Client: The target is a VOC domain-containing protein: MPIQTATLRIARPSDNIDALIPFYVDGLGFELLFRFNQHENFDGIMLGHKGAGYHLEFTAKNGHAVGHAPTEDNLLVFYLPEGNDFNEAVARMEKAGFSAVTSFNPYWDRCGKTFEDPDGYRVVLVSTESPF

The starting design is a 90-residue minibinder: SFYYYPSFVKEYANPDNLEFLGEVVYQGEKQEVYYNKKKGAILIVNEDGEVLEMFKLDNFEKLKKVLSKETWEELKKLIDKLRKKLEKER

Predicted starting complex, target first:
């Protein structure tokens, strides 16, 4: 099945991609892999980790507003079961100025911490292994 | 690997159209700066040839808010020199 080994790009629009950098780079520790301005009326950033099987893309189209997340449950979930990784990730978010919010699904509060980006999309850091 | 690299970057990184402008400190490391005269764009490139940043020359002043002060000031020196050169060629 070809999709089983495909590289994943998670892409969404944003009205202010620069405001996402403190949250994803300073807070979560993503690398800014590439930034572009004014390619066919788009600005964009690529965030990720070299060698990872996934990366994030945020784009803004000049003159086009997309608004905030449609729900409180639009999530990226990161499982950090090893060593002190979860505690270090949470501490990094707090040092960058971001406080955990109450999760829409209380399950995520029992196993982790939820943070909301400037667009209203949420990230859950989980202290346990992925169920897979 | 460069799987995150958008395909349109190849159009801007064509070496036939690039002029080396100098080096700047970008994200804590010294990186090379190029101008693509066909696209009117500035490229910041690492030692491995990866394009780290790309923007239209006319958009440079907008980037003051998003680049570090050190990077922006070093770029400004290169860009000011480039703009003077381009004015002479008109």
């Amino acid at each position: 099945m070809p999709i089983q080994t495909a590289t994943l790009r998670i892409a969404r629009p944003s009205d202010n991609i620069d405001a996402l950098i403190p949250f994803y780079v300073d807070g979560l520790g993503f690398e800014l892999l590439f930034r572009f301005n004014q390619h066919e009326n788009f600005d964009g950033i690529m965030l990720g980790h070299k060698g990872a099987g996934y990366h994030l893309e945020f784009t803004a189209k000049n003159g086009h507003a997309v608004g905030h997340a449609p729900t409180e449950d639009n999530l990226l979930v990161f499982y950090l079961p090893e060593g002190n990784d979860f505690n270090e990730a949470v501490a990094r978010m707090e040092k960058a100025g971001f406080s955990a919010v109450t999760s829409f699904n209380p399950y995520w509060d029992r196993c982790g911490k939820t943070f909301e980006d400037p667009d209203g999309y949420r990230v859950v850091l989980v202290s346990t292994e992925s169920p897979f | 690997s460069f799987y995150y690299y958008p395909s349109f970057v190849k159009e801007y990184a064509n070496p036939d159209n690039l002029e080396f402008l100098g080096e700047v400190v970008y994200q804590g490391e010294k990186q090379e700066v190029y101008y693509n005269k066909k696209k009117g764009a500035i490229l910041i490139v690492n030692e491995d040839g990866e394009v780290l940043e790309m923007f239209k020359l006319d958009n440079f002043e907008k980037l003051k808010k998003v680049l570090s002060k050190e990077t922006w000031e070093e770029l400004k020196k290169l860009i000011d020199k480039l703009r003077k050169k381009l004015e002479k060629e008109r």

How does it sit?

Consultant: Every structure and binding outcome here is predicted by computation, not measured. The binder's fourth strand pairs with a target strand, Leu52 and Met54 making backbone hydrogen bonds to target Arg35, and Met54 also to Asn37. Binder Pro6, Val9, Val51 and Met54 gather around target Phe34. From the binder's first helix, Phe8 and Tyr12 meet target His39.

Client: Binder Phe8 rests on target Phe36 and His39, and loop residue Asn59 on target Gln38. Do the swaps Phe8His and Asn59His leave affinity intact?

Consultant: No, predicted affinity drops, and the starting design remains the reference. The variant has no reliable placement on the target. Histidine may be too polar to replace Phe8, but either swap could be responsible.

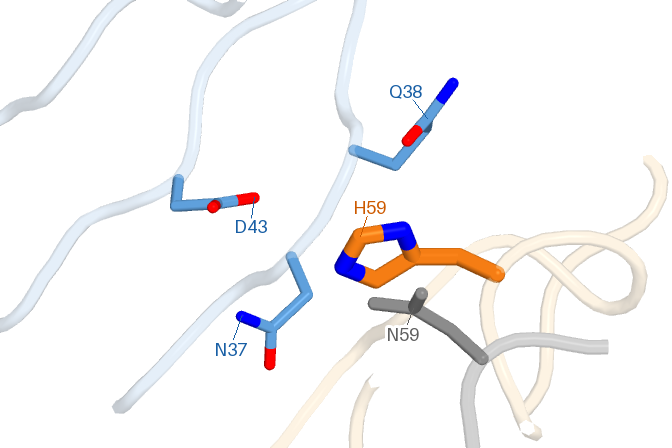
Binder Asn59His, with the old side chain gray, the new one orange, and target Asn37, Gln38 and Asp43 blue. The close-ups each come from a single predicted structure, whose polar contacts are dashed; the text counts only contacts that most of the models share.

Client: In the first helix, binder Glu11 grazes target His39, while Tyr12 packs against it and hydrogen-bonds to it. Would Glu11Lys with Tyr12Lys mature affinity?

Consultant: No, predicted affinity erodes sharply. No dependable binding arrangement emerges, so I can only infer that losing the tyrosine ring, adding positive charge near His39, or both, is costly.

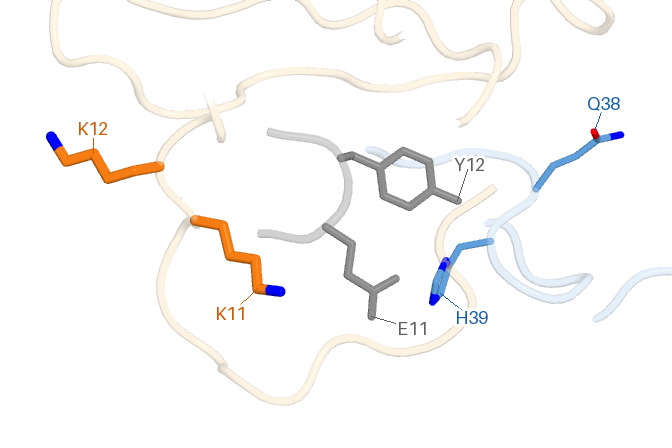
Binder Glu11Lys and Tyr12Lys, overlaid on the earlier pose beside target Gln38 and His39.

Client: Binder Lys56, on the pairing strand, brushes target Asn37 and Gln38, and Asn59 leans on that glutamine. Are Lys56Pro and Asn59Ser worth it?

Consultant: Not for binding; little change is expected, so the reference stays. Pro56 settles against Gln38 while Ser59 nearly lets go, perhaps an even trade.

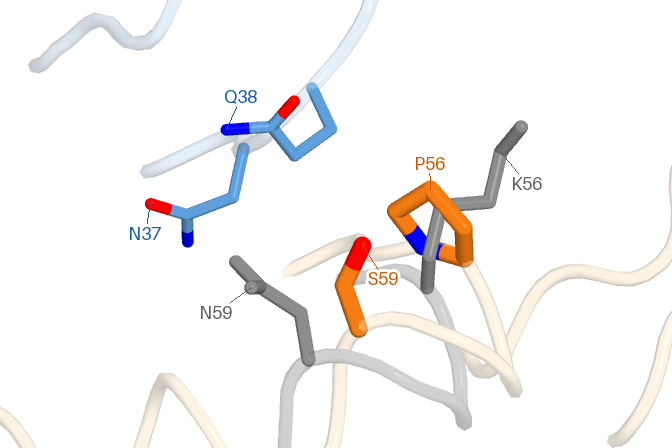
Binder Lys56Pro and Asn59Ser with target Asn37 and Gln38.

Client: Binder Phe8 touches target Phe36 and His39, and strand residue Glu53 forms a salt bridge with target Arg35. Do Phe8Trp and Glu53Val leave affinity unchanged?

Consultant: No, predicted affinity rises greatly, and this variant becomes the reference. Trp8 keeps both partners and reaches target Phe34. Binder Met54 gains target Phe36 and His39, and binder Gln27 hydrogen-bonds to the backbone of target Leu32. Val53 gives up the salt bridge, binder Tyr4 loses its backbone bond to target Arg9, and Val51 eases off target Phe34. The larger ring plausibly fills the aromatic patch better, though valine, which favors strands, may contribute.

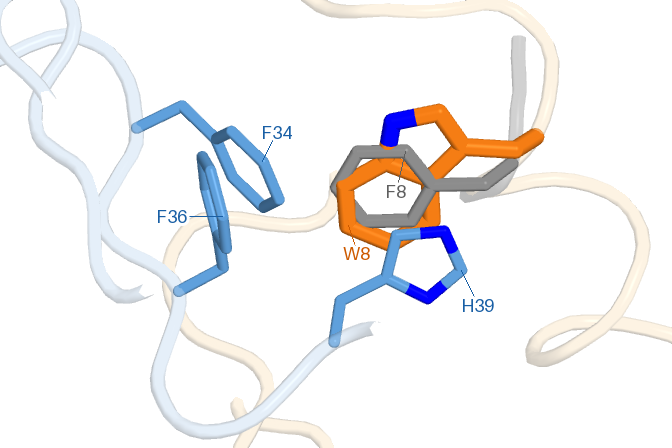
Binder Phe8Trp with target Phe34, Phe36 and His39.

Client: In the binder's loops, Tyr3 now has no stable contact, and Glu50 forms a salt bridge with target Lys50. Would Tyr3Phe with Glu50Met count as affinity-maturing?

Consultant: No, predicted affinity stays about flat, and neither is kept. Neither new residue holds on to the target, suggesting that this salt bridge is dispensable.

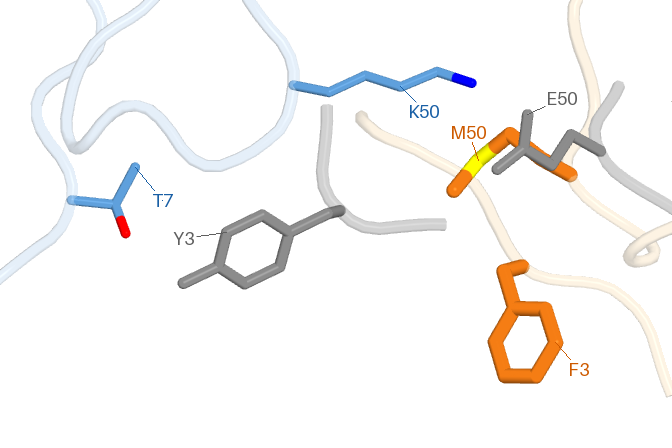
Binder Tyr3Phe and Glu50Met with target Thr7 and Lys50.

Client: I'm thinking about Tyr12Arg and Glu50Asn, changing the partners of target His39 and Lys50. Worth it?

Consultant: Probably not; binding is predicted to fall steeply. Arg12 hydrogen-bonds to His39 but no longer packs against it, and the salt bridge goes. Binder Pro6, Trp8 and Met54 also lose some packing. Since losing that bridge is tolerated in the previous variant, the missing ring is the likelier cause.

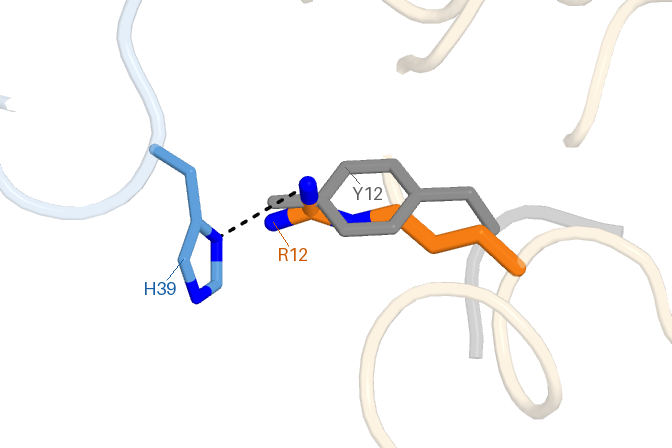
Binder Tyr12Arg with target His39.

Client: Binder Trp8 spans target Phe34, Phe36 and His39, while loop residue Leu67 has no lasting contact. Do Trp8Phe and Leu67Phe leave affinity intact?

Consultant: No, computed affinity drops. Phe8 falls short of Phe34, binder Met54 loses His39, and binder Val66 loses target Asp18. Phe67 finds no steady partner either, so this points to the value of tryptophan, although an indirect effect from position 67 is possible.

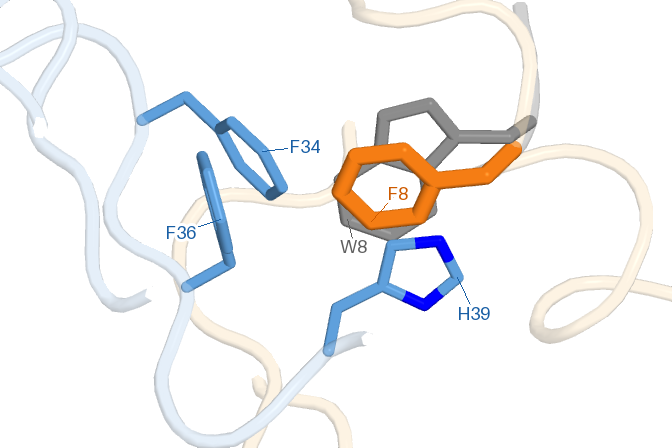
Binder Trp8Phe with target Phe34, Phe36 and His39.

Client: Binder Tyr4, in the opening loop, currently lacks a steady partner, and Tyr12 holds target His39. Would Tyr4Phe with Tyr12Phe mature affinity?

Consultant: No, predicted affinity erodes badly. Phe4 lies against target Leu33 and His55 and makes a backbone bond to Arg9. Phe12, however, keeps only its packing on His39, and binder Met54 slips off target Phe36 and His39. I suspect the lost hydroxyl at position 12, though the swaps aren't separated.

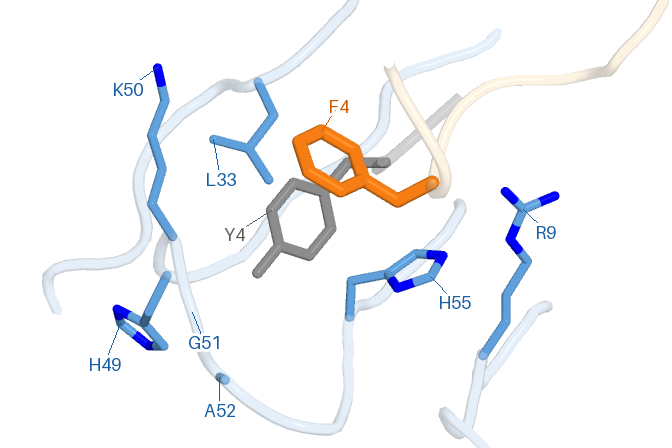
Binder Tyr4Phe with target residues including Arg9, Leu33 and His55.

Client: Binder Leu63, in the second helix, skims target Asn37, and loop residue Val66 sits against target Asp18 and Arg35. Are Leu63Asp and Val66Ile worthwhile?

Consultant: Probably not; weaker binding is predicted. Asp63 meets Asn37, but Ile66 retains only Arg35, and binder Asn59 leaves target Gln38. Aspartate suits helices less well than leucine and may unsettle this region.

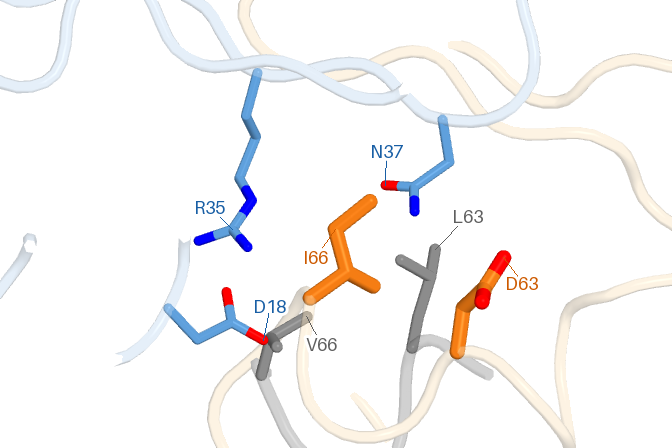
Binder Leu63Asp and Val66Ile with target Asp18, Arg35 and Asn37.

Client: On the pairing strand, binder Val53 only brushes target Phe34 and Arg35. Met54 makes its backbone bonds and touches target Phe34, Phe36 and His39. Do Val53Leu and Met54Asn preserve affinity?

Consultant: No, predicted affinity plunges, and the binder's placement becomes uncertain. A short, polar asparagine probably cannot replace methionine among those rings, though Leu53 may share the blame.

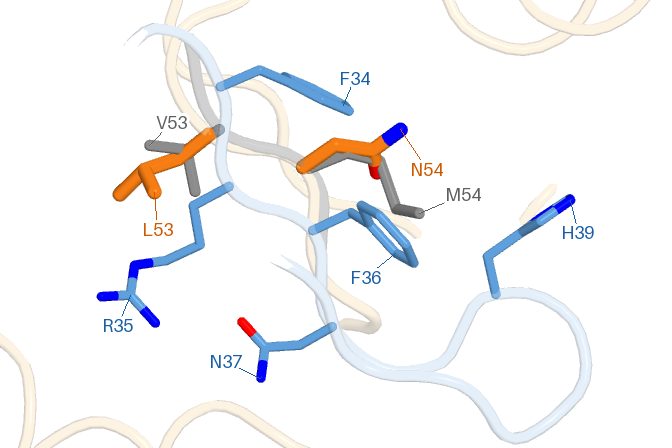
Binder Val53Leu and Met54Asn, overlaid on the earlier pose beside target Phe34 through Asn37 and His39.

Client: In the binder's loops, Val51 lightly touches target Leu33 and Phe34, and Asn59 rests on target Gln38. Would Val51Pro with Asn59Ala be affinity-maturing?

Consultant: Yes, predicted affinity improves, and both join the reference. Pro51 packs against Phe34, and Ala59 keeps Gln38. New backbone bonds link binder Tyr5 to target Arg9 and binder Lys56 to target Asn37, although Trp8 loses Phe34. Proline may stiffen the approach to the pairing strand, but its share of the gain is unknown.

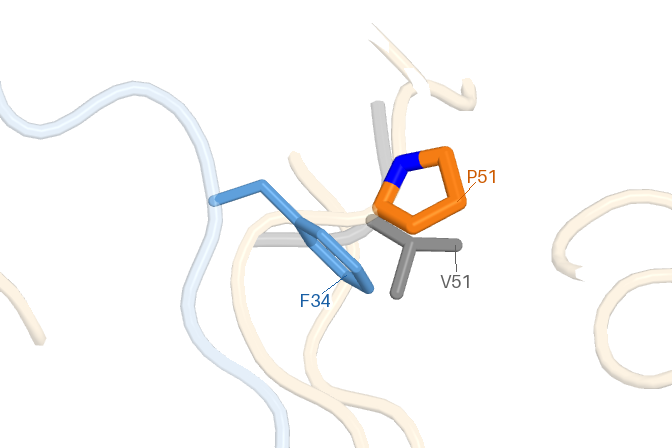
Binder Val51Pro with target Phe34.

Client: What about Gln27Ser and Ala59Val? These binder loop residues currently bond to the backbone of target Leu32 and touch target Gln38, respectively. Worth it?

Consultant: Not for binding; no real change is expected, and the reference stands. Ser27 loses the hydrogen bond, while Val59 still meets Gln38. Both positions seem tolerant, unless the effects cancel.

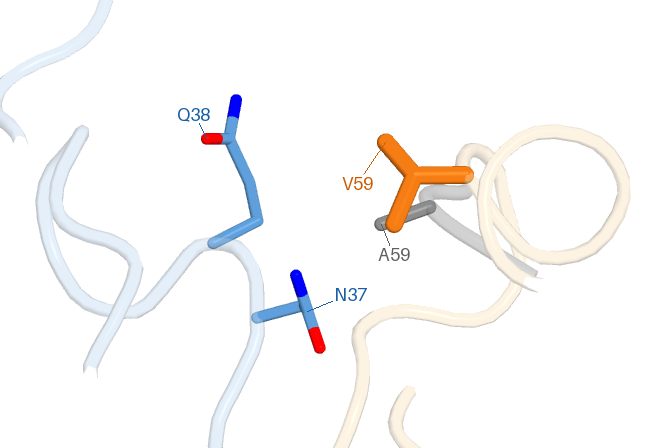
Binder Ala59Val with target Asn37 and Gln38.

Client: Binder Tyr12 still bonds to target His39, and Glu50 pairs with target Lys50. Do Tyr12Trp and Glu50Asp leave affinity intact?

Consultant: No, modelled affinity drops. Trp12 packs against His39 without the hydrogen bond, and the shorter Asp50 loses the bridge. Binder Trp8 picks up a bond to His39 and contact with target Phe34, perhaps softening the loss, while Met54 leaves target Phe36. Of the residues tried at position 12, only tyrosine shows both packing and hydrogen bonding.

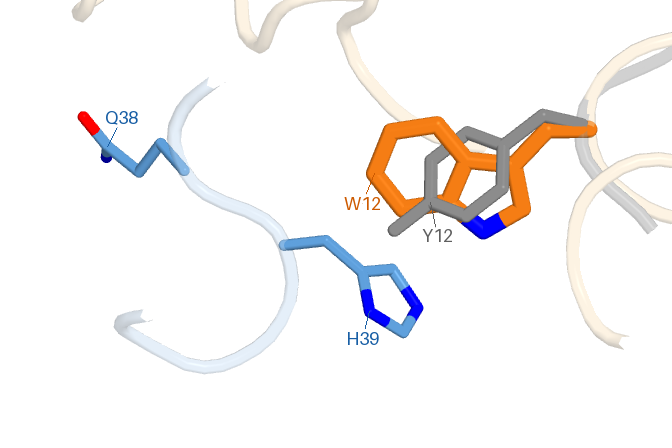
Binder Tyr12Trp with target Gln38 and His39.

Client: Binder Tyr4 now lies on target Leu33 and His55, and Trp8 on target Phe36 and His39. Would Tyr4Thr with Trp8His mature affinity?

Consultant: No, a large loss is predicted. Thr4 merely grazes target Arg9 and Met46, and His8 scarcely reaches target Glu40. These smaller, more polar side chains probably leave both patches poorly covered.

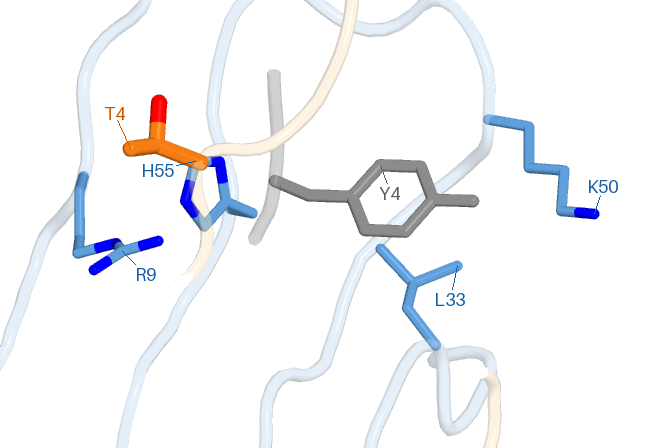
Binder Tyr4Thr with target Arg9, Leu33, Lys50 and His55.

Client: In the opening loop, binder Tyr5 touches target Phe34 and makes a backbone bond to Arg9, while Pro6 sits on target Phe34 and Met46. Are Tyr5Arg and Pro6Tyr worth trying?

Consultant: Probably not; binding is predicted to fall. Neither new residue keeps a stable contact, and binder Tyr4 and Pro51 lose their packing too. Removing proline may loosen the loop, and arginine may be repelled by target Arg9.

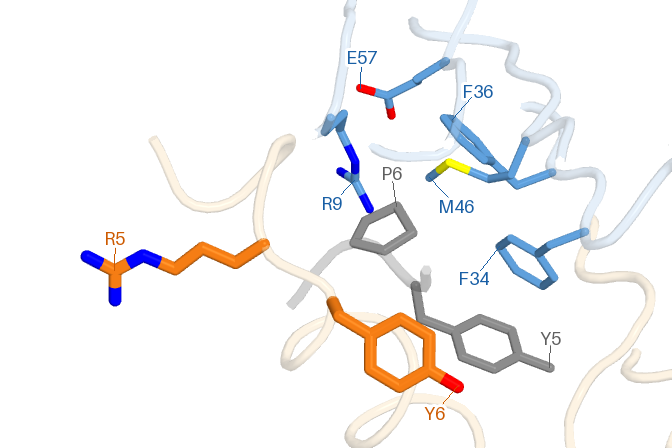
Binder Tyr5Arg and Pro6Tyr with target residues including Arg9, Phe34 and Met46.

Client: Binder Gln27 bonds to target Leu32, and Met54 nestles among target Phe34, Phe36 and His39. Do Gln27Met and Met54Glu leave affinity intact?

Consultant: No, predicted affinity drops sharply. Met27 hardly touches Leu32. Glu54 keeps the backbone bonds and Phe34 but loses Phe36 and His39, and binder Tyr12 loses its hydrogen bond. As with asparagine, a polar side chain at position 54 seems ill suited to this aromatic surface, even with the strands still paired.

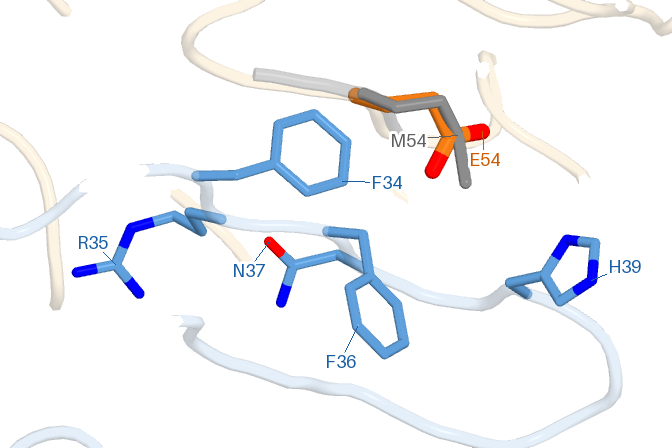
Binder Met54Glu with target Phe34 through Asn37 and His39.

Client: Binder Tyr5 contacts target Arg9 and Phe34, and strand residue Lys56 contacts target Asn37 and Gln38. Would Tyr5Leu with Lys56Arg be affinity-maturing?

Consultant: Yes, predicted affinity improves, and this variant becomes the reference. Leu5 and Arg56 keep the same backbone bonds and packing partners, so the contacts don't explain the gain or show which swap supplies it.

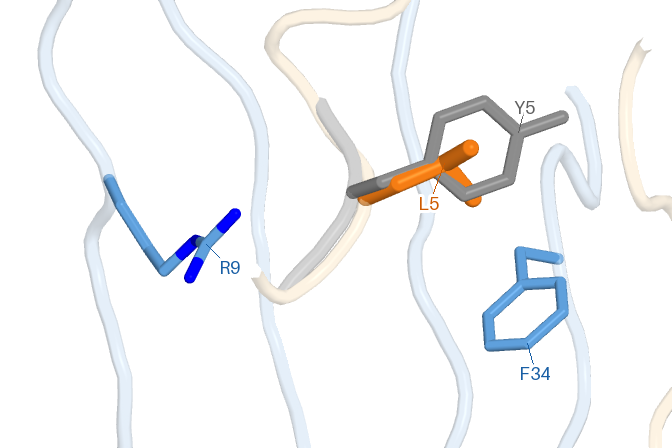
Binder Tyr5Leu with target Arg9 and Phe34.

Client: Which design comes out best overall?

Consultant: That latest reference, which is predicted to bind far better than the start. It carries Tyr5Leu, Phe8Trp, Val51Pro, Glu53Val, Lys56Arg and Asn59Ala.

Its sequence is: SFYYLPSWVKEYANPDNLEFLGEVVYQGEKQEVYYNKKKGAILIVNEDGEPLVMFRLDAFEKLKKVLSKETWEELKKLIDKLRKKLEKER

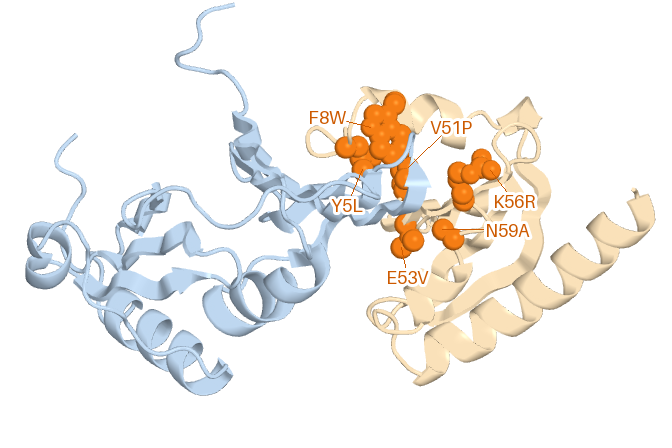
The final complex, with the target pale blue, the binder pale orange, and side chains that differ from the start as orange spheres.

Client: So what does this target want from a binder?

Consultant: The predictions favor a strand paired with target Arg35 and Asn37 through the backbone of binder positions 52, 54 and 56, together with close packing over target Phe34, Phe36 and His39. On the binder, that means a flexible, hydrophobic methionine at 54, a large tryptophan ring at 8, and tyrosine at 12 for both ring and hydroxyl. Around that core, they favor an aromatic residue at 4 against target Leu33 and His55, and nonpolar Leu5, Pro6, Val9 and Pro51 around target Phe34. Binder positions 27 and 59 look more forgiving, and the salt bridges from 50 and 53 appear optional.

The predictions argue against polar or charged residues at binder position 54, smaller rings at 8, replacing Tyr12, and disturbing the loop around Pro6. Because the swaps all come in pairs, each single-position preference remains an inference.